Nanobody replacements at the surface of a DUF2470 domain-containing protein

How does a binder match a largely helical surface where oily side chains lie among histidines and charged groups? Covering hydrocarbon is generally favorable, but burying a polar group without a partner carries a cost. This site, on a DUF2470 domain-containing protein from Cyanophyceae, poses that problem for a nanobody. All structures and binding changes here are computational predictions, not observations.

Target: MSEPITTTISDRICKHMNEDHSEAIVLYAKVFGNTPEAETAQMINIDPEGMNLSVQIKGETIPIRVTFDHPLKDAEDAHHTLIDMVKQARKS

Starting binder: QVQLQESGGGLVQAGGSLRLSCAASGNTDSIVGEGWYRQAPGKERELVAGISLLDRTKYADSVKGRFTISRDNAKNTVYLQMNSLKPEDTAVYYCAVKILGISPSGSENIYWGQGTQVTVSS

Numbering is sequential along each chain and follows no antibody scheme. Each replacement is made in the template, the best binder so far, and the contact partners named are always target residues.

1. G101K replaces a CDR3 glycine whose backbone hydrogen-bonds to target His16 and His21. Does the variant gain or lose predicted affinity? Result: It gains predicted affinity and becomes the template. Lys101 keeps those bonds, while binder Ile102 loses its backbone bond to His79, so the contacts do not explain the gain.

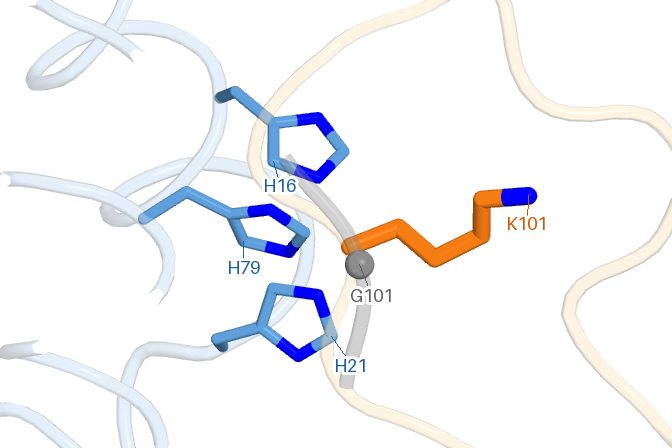
G101K near target His16, His21 and His79, with the old residue gray, the new one orange and target residues blue. Only one of the repeated predictions is pictured each time, with dashes for its possible hydrogen bonds; the description keeps to bonds found in a majority of the models.

2. K101N exchanges that lysine, backbone-bonded to His16 and His21, for a shorter, neutral amide. Is this predicted to strengthen or weaken binding? Result: It is predicted to strengthen binding, and Asn101 is carried forward. Only the His16 bond remains. Removing positive charge near the histidines may help, though the contacts give no clear reason.

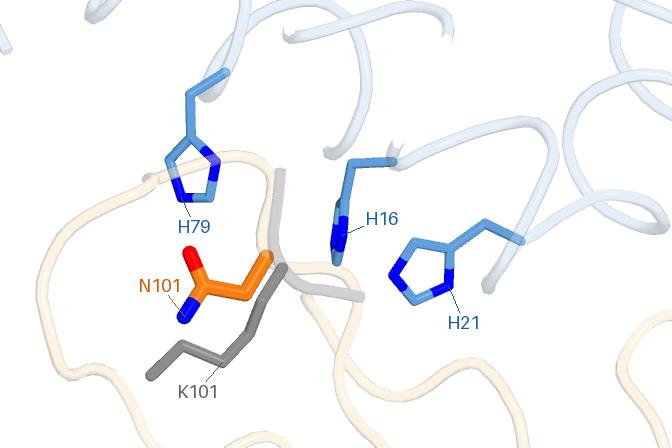
K101N near target His16, His21 and His79.

3. L100I alters a CDR3 leucine that rests against target Met17, His21 and Ile83. How does the variant fare against the template? Result: It is predicted to fare worse. Ile100 trades Met17 for Val86. Binder Ser30 loses Ile83 and binder Ile102 loses Ala78, although binder Arg56 gains a bond to the Glu39 backbone. Branching nearer the backbone probably spoils the fit.

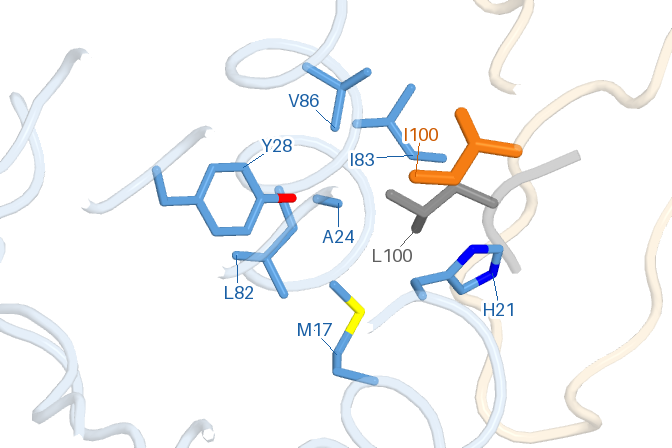
L100I among target Met17, His21, Ile83 and Val86.

4. L53S shrinks a CDR2 leucine that touches target Glu23, Ala24, Leu27, Val86 and Arg90 and bonds to Glu23 through its backbone. Does the variant hold on as well as before? Result: No, its modelled hold is weaker. Ser53 touches and hydrogen-bonds to Arg90 alone, and binder Leu54 also loses its backbone bond to Glu23. New contacts elsewhere apparently cannot make up for the vacated hydrophobic patch.

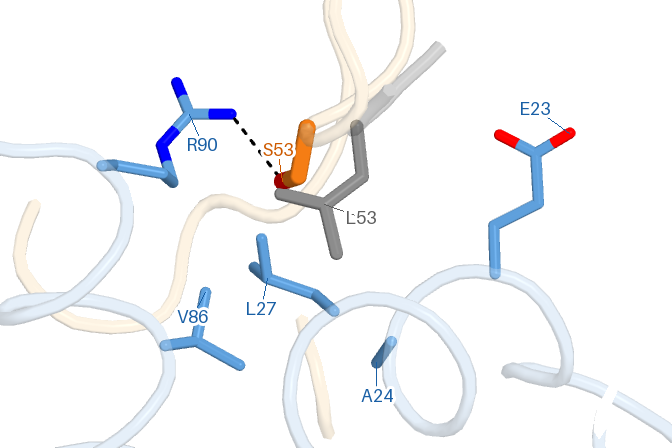
L53S among target Glu23, Ala24, Leu27, Val86 and Arg90.

5. I31R changes a CDR1 isoleucine whose backbone bonds to target Arg90. Does binding improve over the template? Result: No, predicted binding declines. Arg31 keeps the bond but lies against Arg90, and binder Leu53, Leu100 and Ile102 all lose some hydrophobic contact. Repulsion between the arginines is a likely cause.

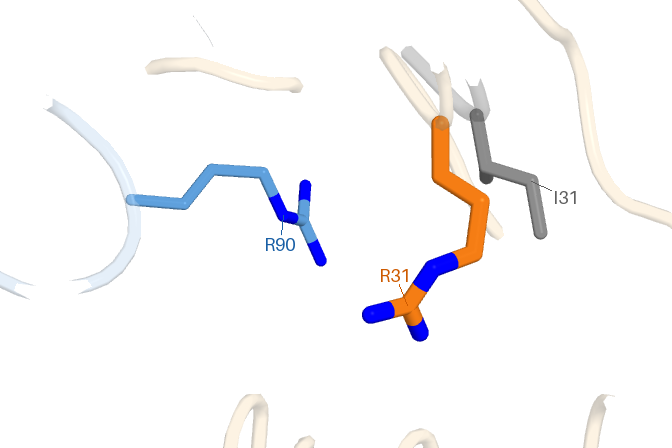
I31R beside target Arg90.

6. V32T puts a hydroxyl in place of a methyl on a CDR1 valine that only grazes target His21 and Val86. What does this do to affinity? Result: It lowers computed affinity. Thr32 brushes the same residues and Arg90. The contacts explain little, but the hydroxyl may be partly buried without a partner.

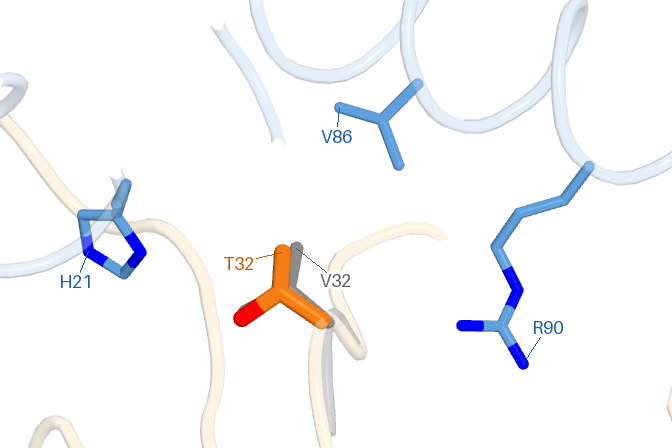
V32T near target His21, Val86 and Arg90.

7. L100R puts a charge where leucine meets target Met17, His21 and Ile83. Is affinity gained or lost? Result: A large loss is predicted. The variant cannot be placed reliably on the target, so its contacts are unknown. A long, charged side chain presumably suits this mostly nonpolar spot poorly.

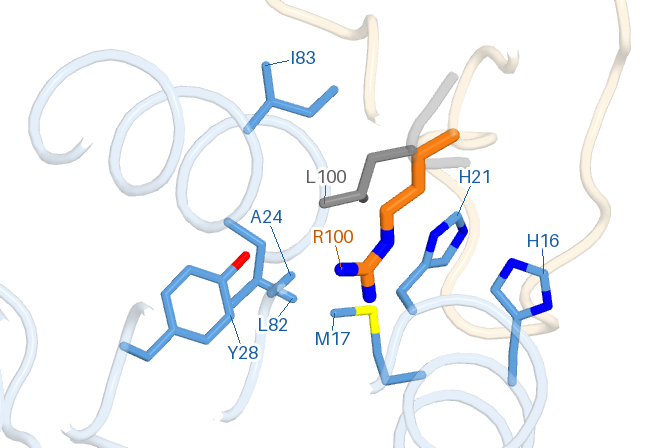
L100R laid onto the template's pose, near target Met17, His21 and Ile83.

8. L54Q replaces a CDR2 leucine that lies against target Glu23, Val26 and Leu27, with a backbone bond to Glu23. Is binding expected to strengthen or weaken? Result: It is expected to weaken greatly. Gln54 keeps Val26 and hydrogen-bonds to Lys30, but gives up Glu23 and Leu27. Binder Leu53 also stops packing against Glu23. The new polar bond seems a poor substitute for leucine's fit.

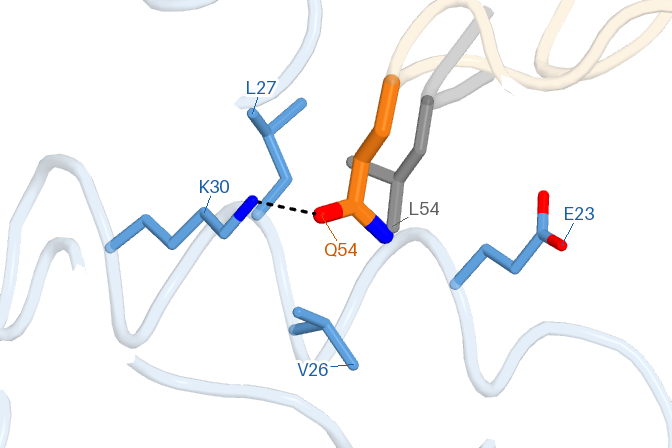
L54Q beside target Glu23, Val26, Leu27 and Lys30.

9. I102V trims a CDR3 isoleucine nestled among target Ile13, His16, Met17, Ala78, His79 and Leu82, with a backbone bond to His79 in the current template. How does this variant compare? Result: It fares worse in the prediction. Val102 keeps the bond but no longer reaches His16, Met17 or Ala78, suggesting that it underfills the pocket.

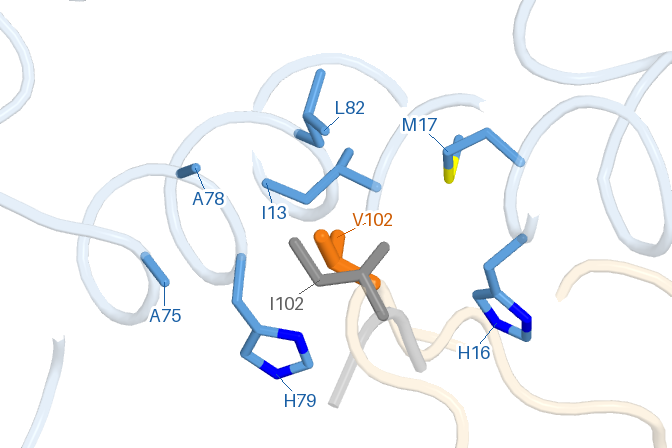
I102V among target Ile13, His16, Met17, Ala78, His79 and Leu82.

10. R56M removes the charge from a CDR2 arginine that forms a salt bridge with target Glu23. Does the binder still hold on as well? Result: No, it is predicted to hold on less well. Met56 makes only glancing contact with Glu23, and the missing charge pair probably accounts for the decline.

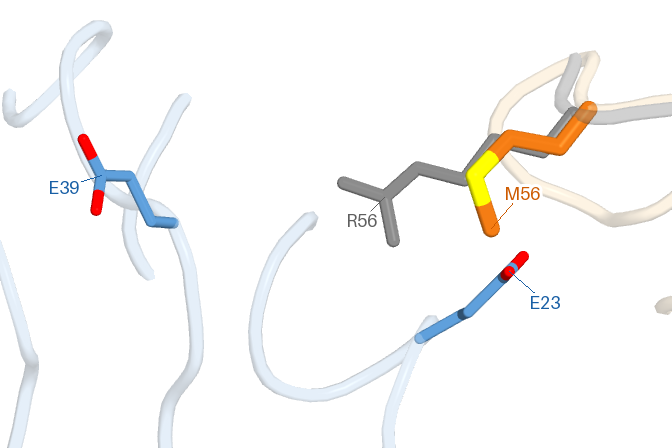
R56M near target Glu23 and Glu39.

11. I102Y brings an aromatic ring to the pocket where isoleucine contacts target Ile13, Met17, Leu82 and their neighbors. Is binding improved? Result: No, computed binding declines sharply. Tyr102 touches only His16 and His79 and lacks the backbone bond to His79. The ring is likely too large to sit where isoleucine does.

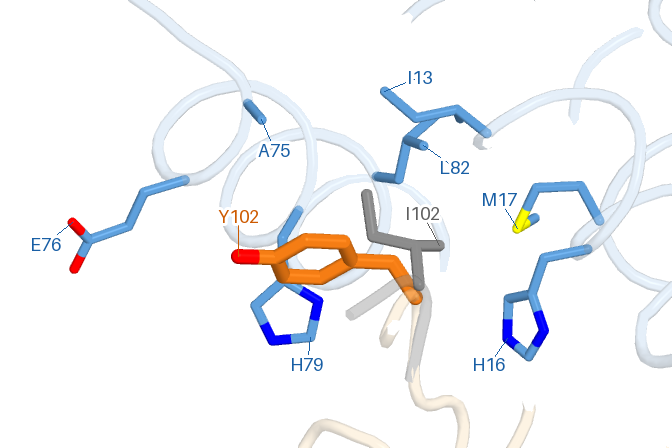
I102Y among target Ile13, His16, Met17, His79 and Leu82.

12. N101W enlarges the asparagine whose backbone bonds to target His16. What happens to affinity? Result: Predicted affinity falls steeply. Trp101 makes backbone bonds to His16 and His21, while binder Ile102 loses Ala78. These small shifts do not explain so large a drop, though the bulky ring might strain the loop.

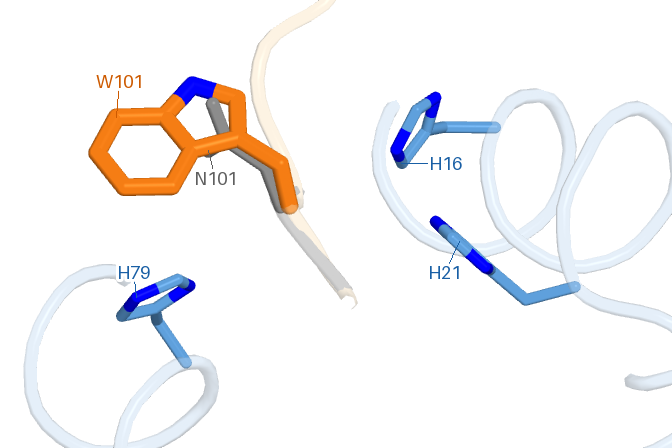
N101W near target His16, His21 and His79.

13. L54W sets a large ring where leucine meets target Glu23, Val26 and Leu27. Does the variant lose or gain affinity? Result: It loses a great deal of predicted affinity. No dependable bound arrangement emerges. Together with L54Q, this suggests that the position needs both nonpolar character and moderate size.

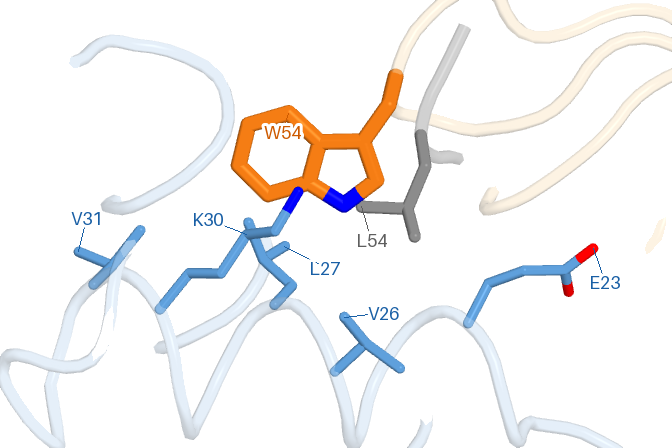
L54W laid onto the template's pose, near target Glu23, Val26, Leu27 and Lys30.

14. I102T puts a smaller, polar residue in isoleucine's place among target Ile13, His16, Met17, Ala78, His79 and Leu82. Is stronger or weaker binding predicted? Result: Weaker binding is predicted. Thr102 keeps the backbone bond to His79 and adds a side-chain bond to it, yet loses Ile13, His16 and Ala78. Filling the pocket appears to matter more than the added bond.

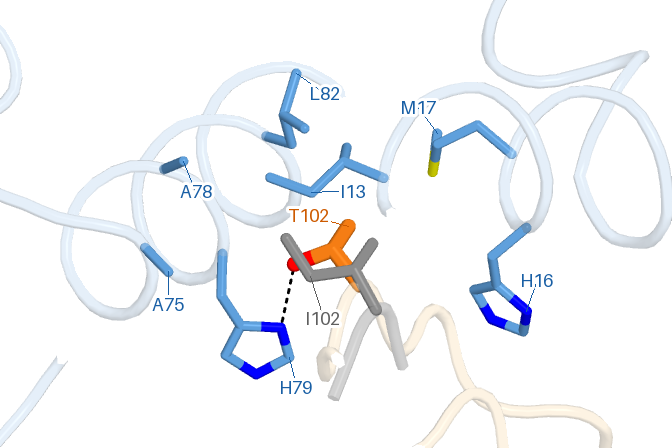
I102T among target Ile13, His16, Met17, Ala78, His79 and Leu82.

15. L53M substitutes an unbranched chain for the leucine that spans target Glu23, Ala24, Leu27, Val86 and Arg90. How does the variant fare? Result: It is predicted to fare far worse. Met53 retains most partners but loses Arg90 and the backbone bond to Glu23. Leucine's shape may help position that backbone, although the contacts do not explain why methionine costs more than serine.

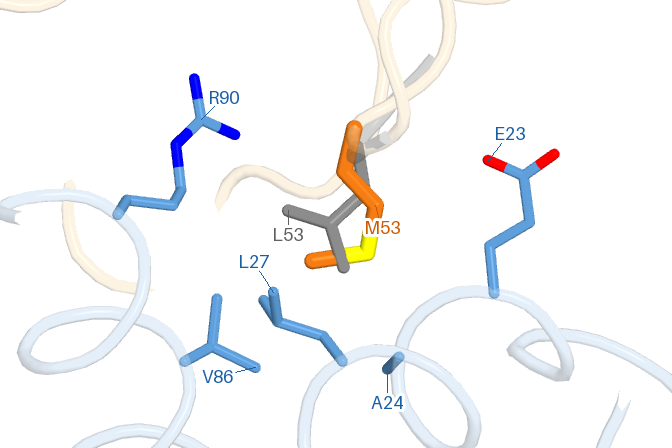
L53M among target Glu23, Ala24, Leu27, Val86 and Arg90.

16. S103L replaces a CDR3 serine that has no lasting contact with the target. Does the variant hold on as well as the template? Result: Yes, it is predicted to hold on even better, and it becomes the template. Leu103 settles against target Arg12 and Ile13, and binder Pro104 now meets His16. The leucine probably extends the hydrophobic contact around binder Ile102.

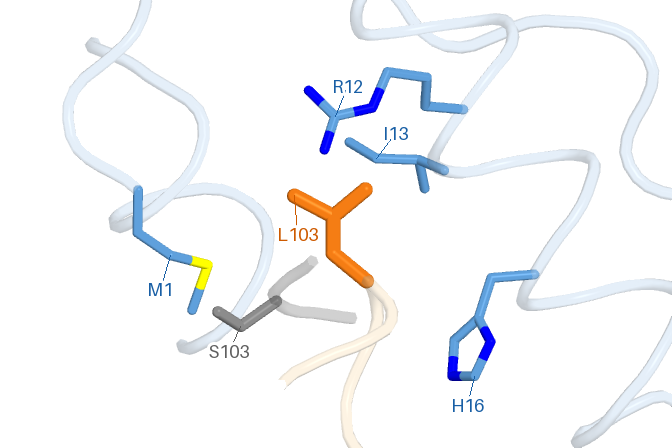
S103L near target Met1, Arg12, Ile13 and His16.

The best design carries G101N and S103L relative to the start. Its predicted binding is far better than the starting binder's, and its interface is modelled with confidence.

Final binder: QVQLQESGGGLVQAGGSLRLSCAASGNTDSIVGEGWYRQAPGKERELVAGISLLDRTKYADSVKGRFTISRDNAKNTVYLQMNSLKPEDTAVYYCAVKILNILPSGSENIYWGQGTQVTVSS

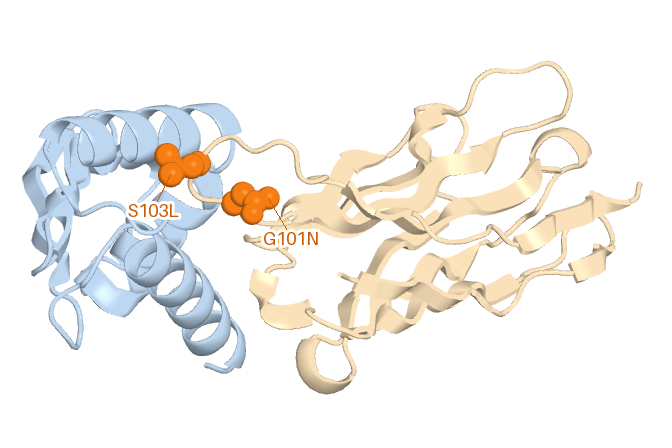
The final complex, with the target pale blue, the binder pale orange and the side chains that differ from the start as orange spheres.

For this target, the predictions favor closely fitted aliphatic side chains in CDR2 and CDR3. Binder Leu53 and Leu54 cover the patch around target Ala24, Val26 and Leu27. Binder Leu100 meets Met17, His21 and Ile83, binder Ile102 fills the pocket around Ile13, Ala78 and Leu82, and binder Leu103 reaches Arg12 and Ile13. At binder position 101, asparagine is the best residue tried, and in the final model it touches His79 while its backbone bonds to His16 and His21.

Opposite charges border these patches. The predictions favor keeping binder Arg56 paired with target Glu23. Binder Asp29 and Glu34 form salt bridges with target Lys87 and Arg90, respectively, though no variant tests them.

The predictions disfavor large aromatic rings at binder positions 54, 101 and 102, polar or charged replacements at 32, 53, 54, 100 and 102, and added positive charge beside target Arg90. Even the conservative L53M, L100I and I102V lower predicted affinity, so shape appears to matter along with hydrophobicity.